# Side-chain swaps in a nanobody against a Mytilus lectin-domain protein

The target is a C-type lectin domain-containing protein from *Mytilus*.

Target sequence: MRIQFVAALLCLVIFLHSEGKRQDNSHYKGKAKGPYKVRTKSHNELNGKEHNHDKCKSKGDPTKQCEAPCKTLSTTCPEGYSKLTNQSISPNCYLFEGNRTSDRPRWYAALARCISTPGAYLWIPETIEEADAIRDKFNIDGIDVHIGANNLIDSDTYVYAVTNDTFDWDNLPFGEQNGLLETLDGCMELEFNQNGIPNFVWDSDPCSSNEEAYICEFPIAQSS

Starting nanobody, numbered sequentially along the chain: QVQLVESGGGLVQAGGSLRLSCAASGFNINDNIAGWYRQAPGKQRELVAAISPSGTPKYADFVKGRFTISRGNAKNTVYLQMNSLSVEDTAVYYCATVLFDVGDFDWDTYWGQGTQVTVSS

Folding the sequences together gives this model.
């Protein structure tokens, strides 16, 4: 079974289970331009993602349109999700699962659980302020969480599953890397070390066996 | 139905060479990431080399420069050429790949049975 075929099948299954019909234009090159109007949590996040949002805007010009209907962003959190106390860090809604070890899935199962809420995805950490706020919100200490990137499509390159944007291990958003475990299949995680020492650590462990807690992220419209 | 069969292991003197082969059946290994792990007695299994579907190799730090991973595209096979072997390379070598398994609806690693490599001083 081809990796590309399996990856394409997984994307189709994920979208069908997310209750909304969507074109598969958000997952591959030529289709990487997804319906994501606001994947960013802050205004500075847009600098490296030039291809995503221009095609789904409906600003003031009714003749501009997307190939598929864009969903307008919600103004409220889905059931079970809640906002950060300081929404200037991120306006988005978050859900934490897997506090108990027995409730910790493998990466793919965690992704599937997040996207069962349409529009949600595995957390994409962008700033240390966001990660600090998540730690405080959910009282996370001494555990690791799945985050939304892996190398399953091409073992050379880690990509965010939602956006297909490349993750760069040499240019971490924050924190540090504590020596990668070299495996064929790498799914990314963020370590919330006990007492924050060392602080956040980015790591990759086998998608096929590693079980962790996870955080789902849901984009929400900024208040006017 | 997915099967990986290693061959080419054996006894070799330090400084010598071996070529390991991994024959795949039940799937097309050329479309999937594949690689070699090794396990010495009392040690954890560790990645030696990987090769992407695009053909890009990746090597563990301890083997870079001495070993070469490659594909036999027409033969559904992955190779590990091992040169300049030392006693520390003595281990069982396993071929591996990662496939989505419809049975458990998740990604699984598939292993061969392993081939012994013994380097004598």

All structures and outcomes here are computed predictions, not laboratory measurements.

## 1. Phe27 to Met, Ser54 to Tyr

The starting nanobody is the first template, the design against which a mutant is judged. Its Phe27, in CDR1, has no stable target contact, and Ser54, in CDR2, grazes target Asp154.

Predicted binding is about unchanged, and the template stays. Met27 also finds no partner, while Tyr54 only brushes target Arg2 and Ile153, apparently too lightly to matter.

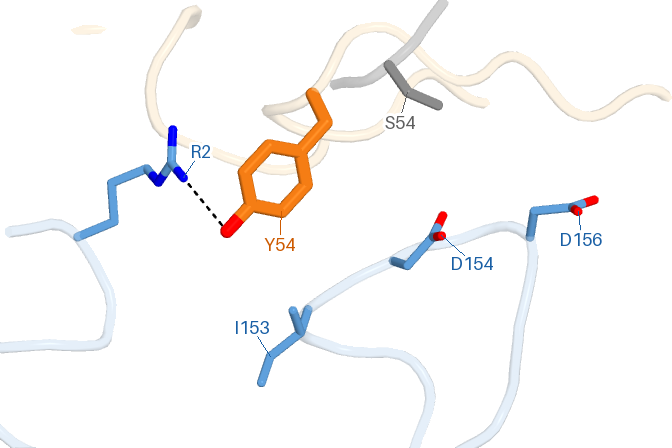
Ser54 to Tyr, with the old side chain gray, the new one orange, and target Arg2, Ile153, Asp154 and Asp156 blue. Throughout, dashed lines are the polar contacts of just the one model drawn; the text goes by what most predictions agree on, which may be fewer bonds.

## 2. Ile33 to Thr, Thr56 to Lys

Ile33 of CDR1 rests against target Ser155 and Leu184, and Thr56 of CDR2 against target Asp156.

The pair is predicted to boost binding, and both swaps enter the template. The pose shifts, with Thr33 keeping both partners and Lys56 adding a salt bridge to target Asp156. Charge pairing is a plausible reason, though neither swap is tested alone.

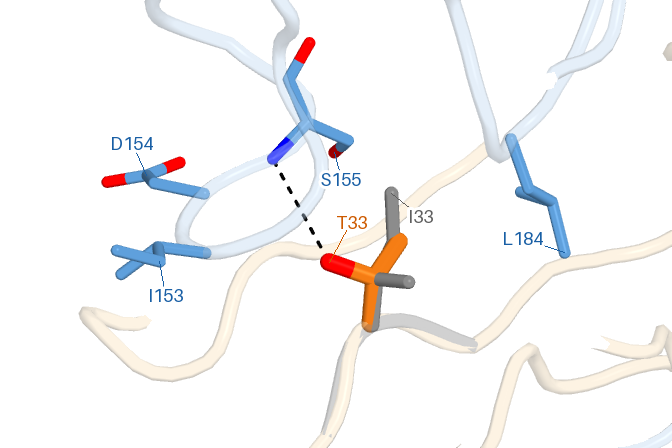
Ile33 to Thr near target Ser155 and Leu184, with the old binder overlaid on the new pose.

## 3. Ala34 to Leu, Phe100 to Met, Phe105 to Ser

Ala34 of CDR1 skims target Leu184, while both CDR3 phenylalanines lie against Tyr108 in a target helix.

The modelled interaction gets much weaker, and the swaps are dropped. In a shifted pose, Leu34 still only skims its neighbour. Met100 retains contact with target Tyr108, but Ser105 hardly reaches it. Losing two aromatic rings may leave that tyrosine poorly covered.

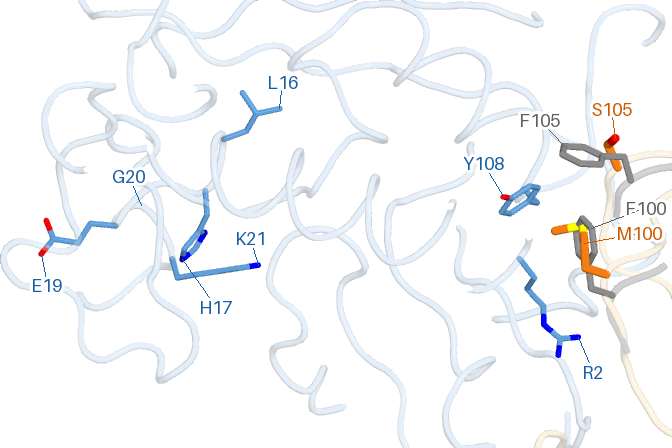
Phe100 to Met and Phe105 to Ser, with target residues including Leu16, His17 and Tyr108.

## 4. Leu99 to Asp, Asp108 to Tyr

Within CDR3, Leu99 has no lasting target contact, whereas Asp108 forms a salt bridge with target Arg106.

A large predicted loss leaves the template unchanged. The mutant cannot be placed reliably, so its contacts are unknown. Tyrosine lacks the charge to pair with arginine, and an acid replacing leucine could disturb the loop itself.

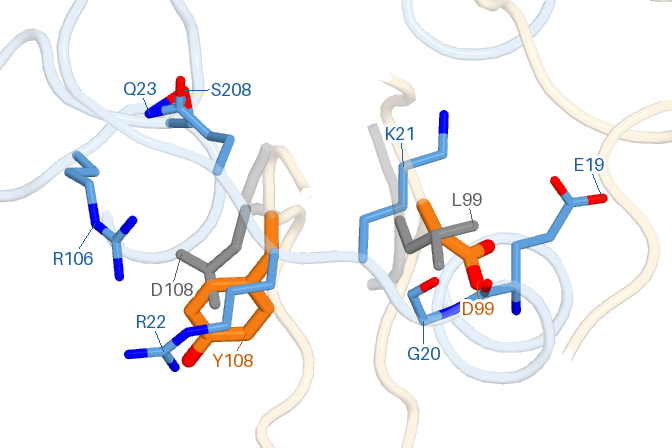
Asp108 to Tyr and Leu99 to Asp, overlaid on the earlier pose, with target residues including Arg106 and Ser208.

## 5. Phe100 to Ile, Asp106 to Gln

Both CDR3 residues touch target Tyr108, and the binder's Asp106 also lies against target Arg106 in a salt bridge.

This mutant is predicted to bind far worse and is set aside. No dependable pose emerges. Isoleucine lacks a flat ring and glutamine lacks a charge, so either swap might loosen the loop's hold.

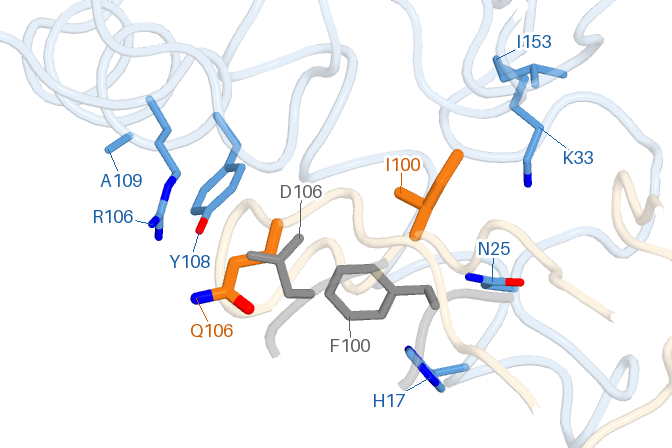
Phe100 to Ile and Asp106 to Gln, with target residues including Arg106, Tyr108 and Ala109.

## 6. Ala96 to Leu, Leu99 to Asp, Phe100 to Trp

Along CDR3, Ala96 brushes target Leu184, Leu99 has no regular partner, and Phe100 meets target Tyr108.

The mutant is far inferior by the score, so the template stands. Its placement is uncertain, but two larger side chains could crowd the loop. Asp99 has now appeared in two large losses, although never alone.

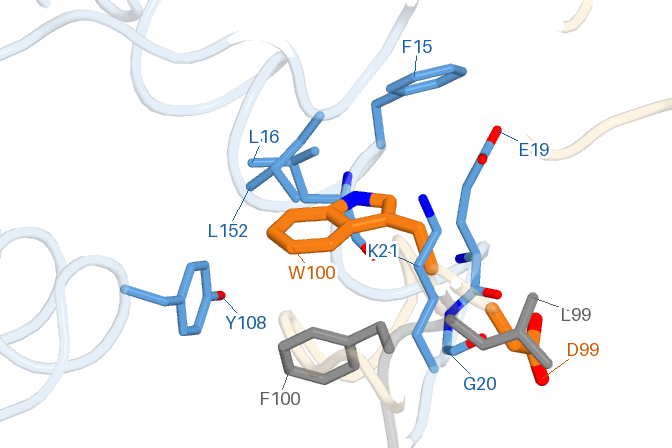
Phe100 to Trp and Leu99 to Asp, overlaid on the earlier pose, with target residues including Tyr108 and Leu152.

## 7. Ser52 to Asn, Trp107 to Tyr, Tyr110 to Gly

Ser52 of CDR2 grazes target Asp154 and Ser155. In CDR3, Trp107 lies against target Tyr108 and Leu152, its backbone hydrogen-bonding to target Arg106, while Tyr110 makes no consistent contact.

These swaps are predicted to diminish binding sharply and are discarded. The pose is unresolved. A smaller ring at 107 may cover less surface, and glycine may make CDR3 too flexible.

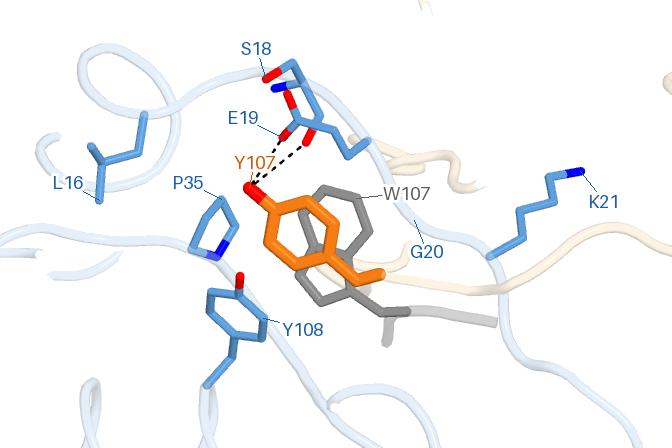
Trp107 to Tyr, with target residues including Leu16, Pro35 and Tyr108.

## 8. Gly35 to Ser, Asp104 to Glu

Gly35 of CDR1 just reaches target Leu184, and Asp104 of CDR3 makes a salt bridge with target Arg106.

The predicted loss is large, and neither swap is kept. Ser35 remains marginal, and Glu104 only brushes the arginine. As the pose moves, binder Thr109 gains a hydrogen bond to target Asp185, but binder Trp107 loses its backbone bond to target Arg106. Either larger side chain might force this rearrangement, even with charge conserved.

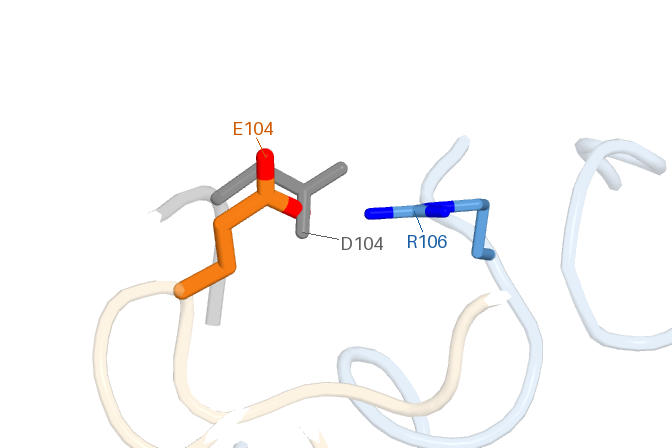
Asp104 to Glu, with target Arg106.

## 9. Asn30 to Ser, Ser52 to Gly

Asn30 of CDR1 has no settled partner, and Ser52 of CDR2 lightly touches target Asp154 and Ser155.

The modelled interaction gets stronger, making this mutant the template. Neither new residue adds contacts, but the pose shifts. Binder Pro53 now rests on target Asp154, to which binder Ser54 hydrogen-bonds through backbone and side chain. Glycine's small size and flexibility may let CDR2 settle closer, although Ser30 could contribute.

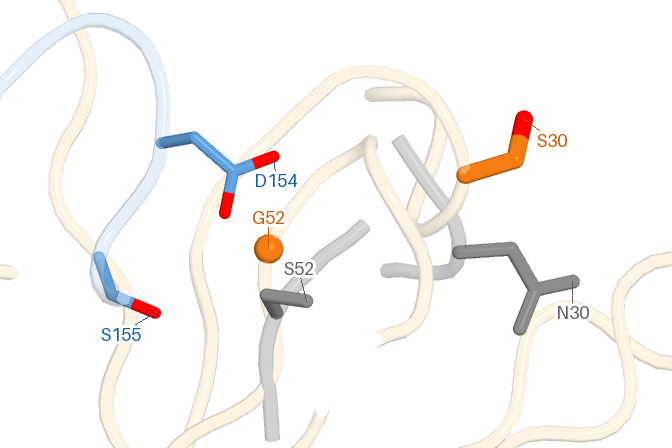
Ser52 to Gly and Asn30 to Ser, with target Asp154 and Ser155.

## 10. Asp106 to Ile, Trp107 to Leu

These CDR3 neighbours both engage target Arg106, the aspartate by a salt bridge and the tryptophan through its backbone. The indole also meets target Tyr108 and Leu152.

Predicted binding is far worse, and the template is retained. Ile106 scarcely meets the arginine, while Leu107 contacts target Tyr108, Leu152 and Cys207 but lacks the backbone bond. The altered pose adds some packing elsewhere yet costs CDR2 contacts with target Asp154. Nonpolar contact seems a poor substitute for these polar links.

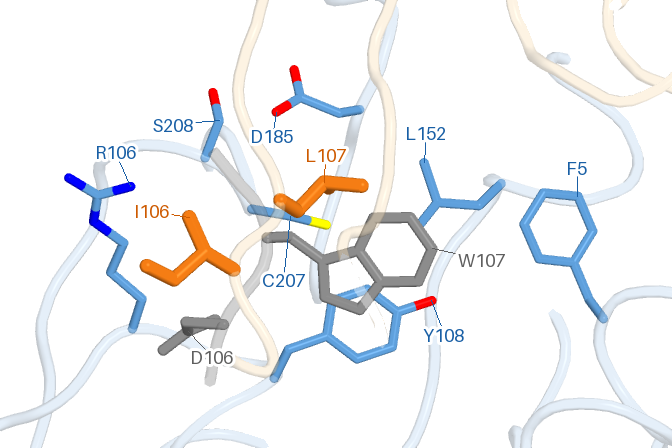
Trp107 to Leu and Asp106 to Ile, with target residues including Arg106, Tyr108, Leu152 and Cys207.

## 11. Gly52 to Ser, Pro53 to Ile

In CDR2, Gly52 skims target Asp154 and Ser155, and Pro53 sits against that aspartate.

The mutant is inferior by the score and is not carried forward. Ser52 hydrogen-bonds to target Asp154, but Ile53 only grazes target Ile153. Binder Ser54 loses its backbone bond, and binder Thr33 its packing against target Ser155 and Leu184. The new bond apparently cannot offset poorer seating nearby.

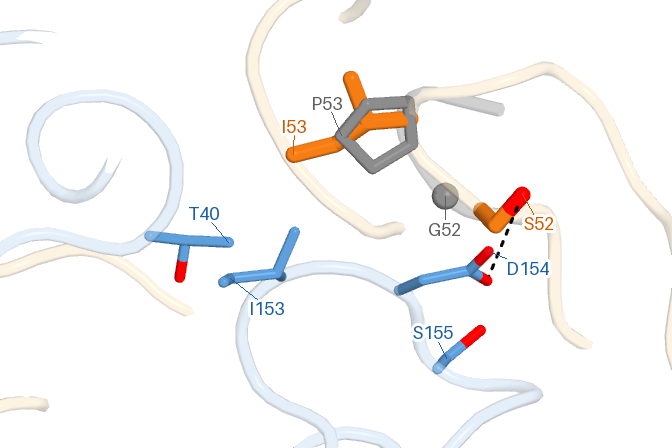
Pro53 to Ile and Gly52 to Ser near target Ile153, Asp154 and Ser155, with the old binder overlaid on the new pose.

## 12. Phe100 to Tyr, Asp104 to Glu

In CDR3, Phe100 leans on target Tyr108, and Asp104 pairs with target Arg106.

The modelled interaction becomes far weaker, so the template holds. Tyr100 still meets target Tyr108, but the pose changes, binder Phe105 leaves that ring, and Glu104 has no stable partner. An extra hydroxyl or methylene may be enough to upset the fit of CDR3.

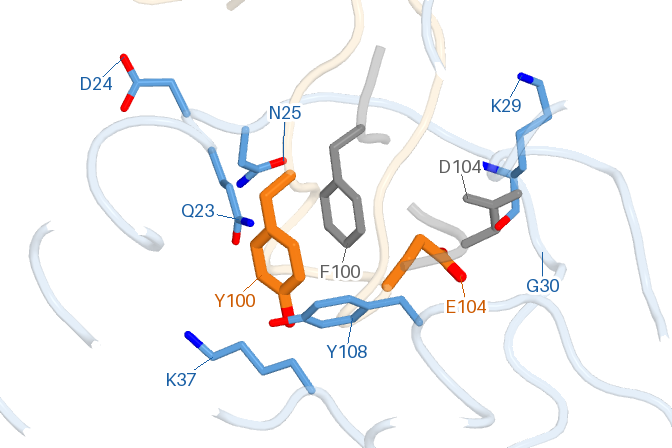
Phe100 to Tyr and Asp104 to Glu, with target residues including Lys29, Lys37 and Tyr108.

## 13. Pro53 to Leu, Thr97 to Ile

Pro53 of CDR2 contacts target Asp154, while Thr97 of CDR3 brushes target Leu184.

The pair is predicted to diminish binding greatly and is dropped. In a shifted pose, Leu53 lies against target Ile153 with a hydrogen bond between their backbones. Binder Thr33 bonds to the backbone of target Leu152 but leaves target Ser155, and binder Ser54 loses its backbone bond. These mixed changes do not explain so large a loss.

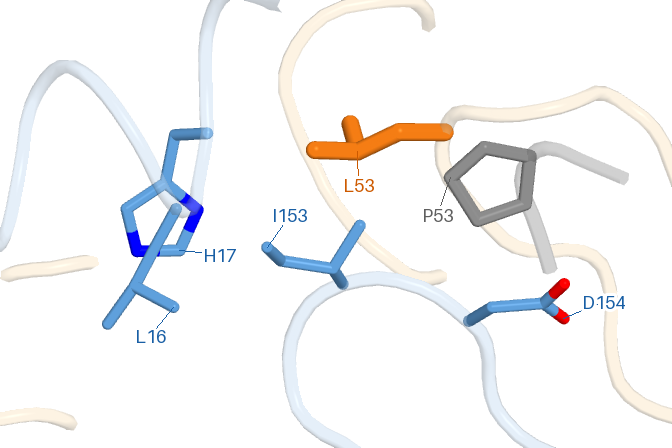
Pro53 to Leu, with target Leu16, His17, Ile153 and Asp154.

## 14. Thr33 to Ile, Pro53 to Arg, Asp104 to Ser

Each CDR receives a swap. Binder Thr33 touches target Ser155 and Leu184, Pro53 meets target Asp154, and Asp104 forms a salt bridge with target Arg106.

Superior by the score, this mutant becomes the template. Ile33 spreads across target Leu152 through Ser155, plus Leu184 and Asp185. Arg53 rests on target Ile153, and its backbone bonds to that residue's backbone and to target Asp154. Binder Lys58 gains hydrogen bonds to target Ser155 and Thr183, while Ser104 hardly reaches target Arg106.

Closer seating of CDR1 and CDR2 probably outweighs the lost salt bridge, though no single swap can be credited. The opposite swap at 33 accompanied a predicted gain in mutant 2, so isoleucine's value may depend on its neighbours.

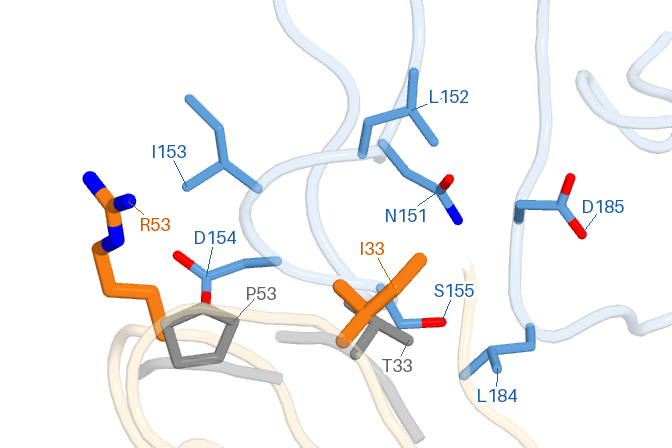
Thr33 to Ile and Pro53 to Arg, with target Asn151 through Ser155, Leu184 and Asp185.

## 15. Phe100 to Leu, Thr109 to Lys

In CDR3, Phe100 lies against target Tyr108, and Thr109 hydrogen-bonds to target Ser208.

The mutant is predicted to bind worse, and the template remains. Leu100 keeps its partner, and Lys109 trades the hydrogen bond for a salt bridge with target Asp185. Binder Ile33, however, loses its packing against target Leu152, Ile153 and Asp154, which may cost more than the charge pair returns.

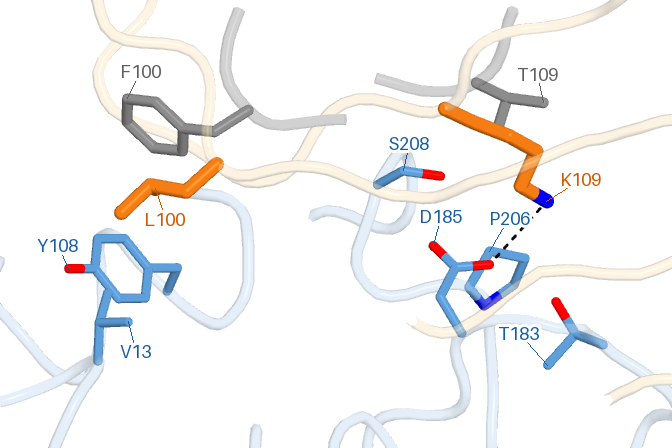
Phe100 to Leu and Thr109 to Lys, with target residues including Tyr108, Asp185 and Ser208.

## What the target wants from a binder

Mutant 14 ranks highest, with a confidently modelled interface and far better predicted binding than the start. It differs from the start by Asn30 to Ser, Ser52 to Gly, Pro53 to Arg, Thr56 to Lys and Asp104 to Ser.

Final sequence: QVQLVESGGGLVQAGGSLRLSCAASGFNISDNIAGWYRQAPGKQRELVAAIGRSGKPKYADFVKGRFTISRGNAKNTVYLQMNSLSVEDTAVYYCATVLFDVGSFDWDTYWGQGTQVTVSS

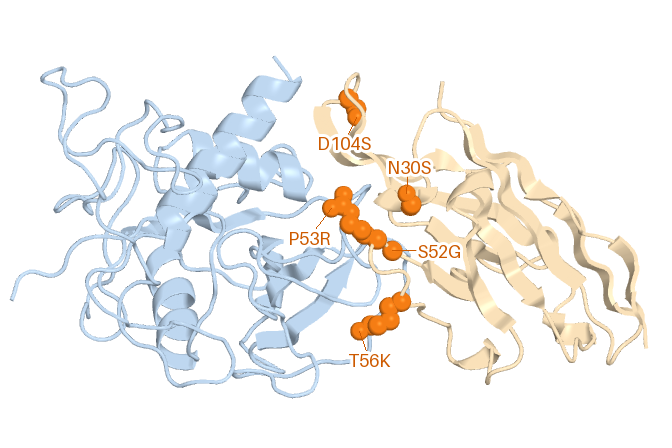
The whole final complex, with the target pale blue, the binder pale orange, and side chains that differ from the start as orange spheres.

In CDR3, the predictions favor aromatic Phe100, Phe105 and Trp107 around target Tyr108, acidic Asp106 and Asp108 facing target Arg106, and the hydroxyl of Thr109 beside target Ser208. The binder's acid at 104 appears dispensable in the final setting.

Around target Leu184, they favor nonpolar packing from binder Ile33 and Val98 and framework Tyr37 and Leu47, the tyrosine also bonding to the target backbone. In CDR2, they favor a small Gly52, backbone hydrogen bonds from Arg53 and Ser54, and positive Lys56 and Lys58 opposite target Asp156 and Glu182.

The predictions disfavor replacing the CDR3 aromatics, neutralizing binder position 106 or 108, and introducing Asp99 or Glu104. Because every mutant combines swaps, these cautions apply most firmly to the combinations tried. A new bond is best judged alongside the contacts lost elsewhere.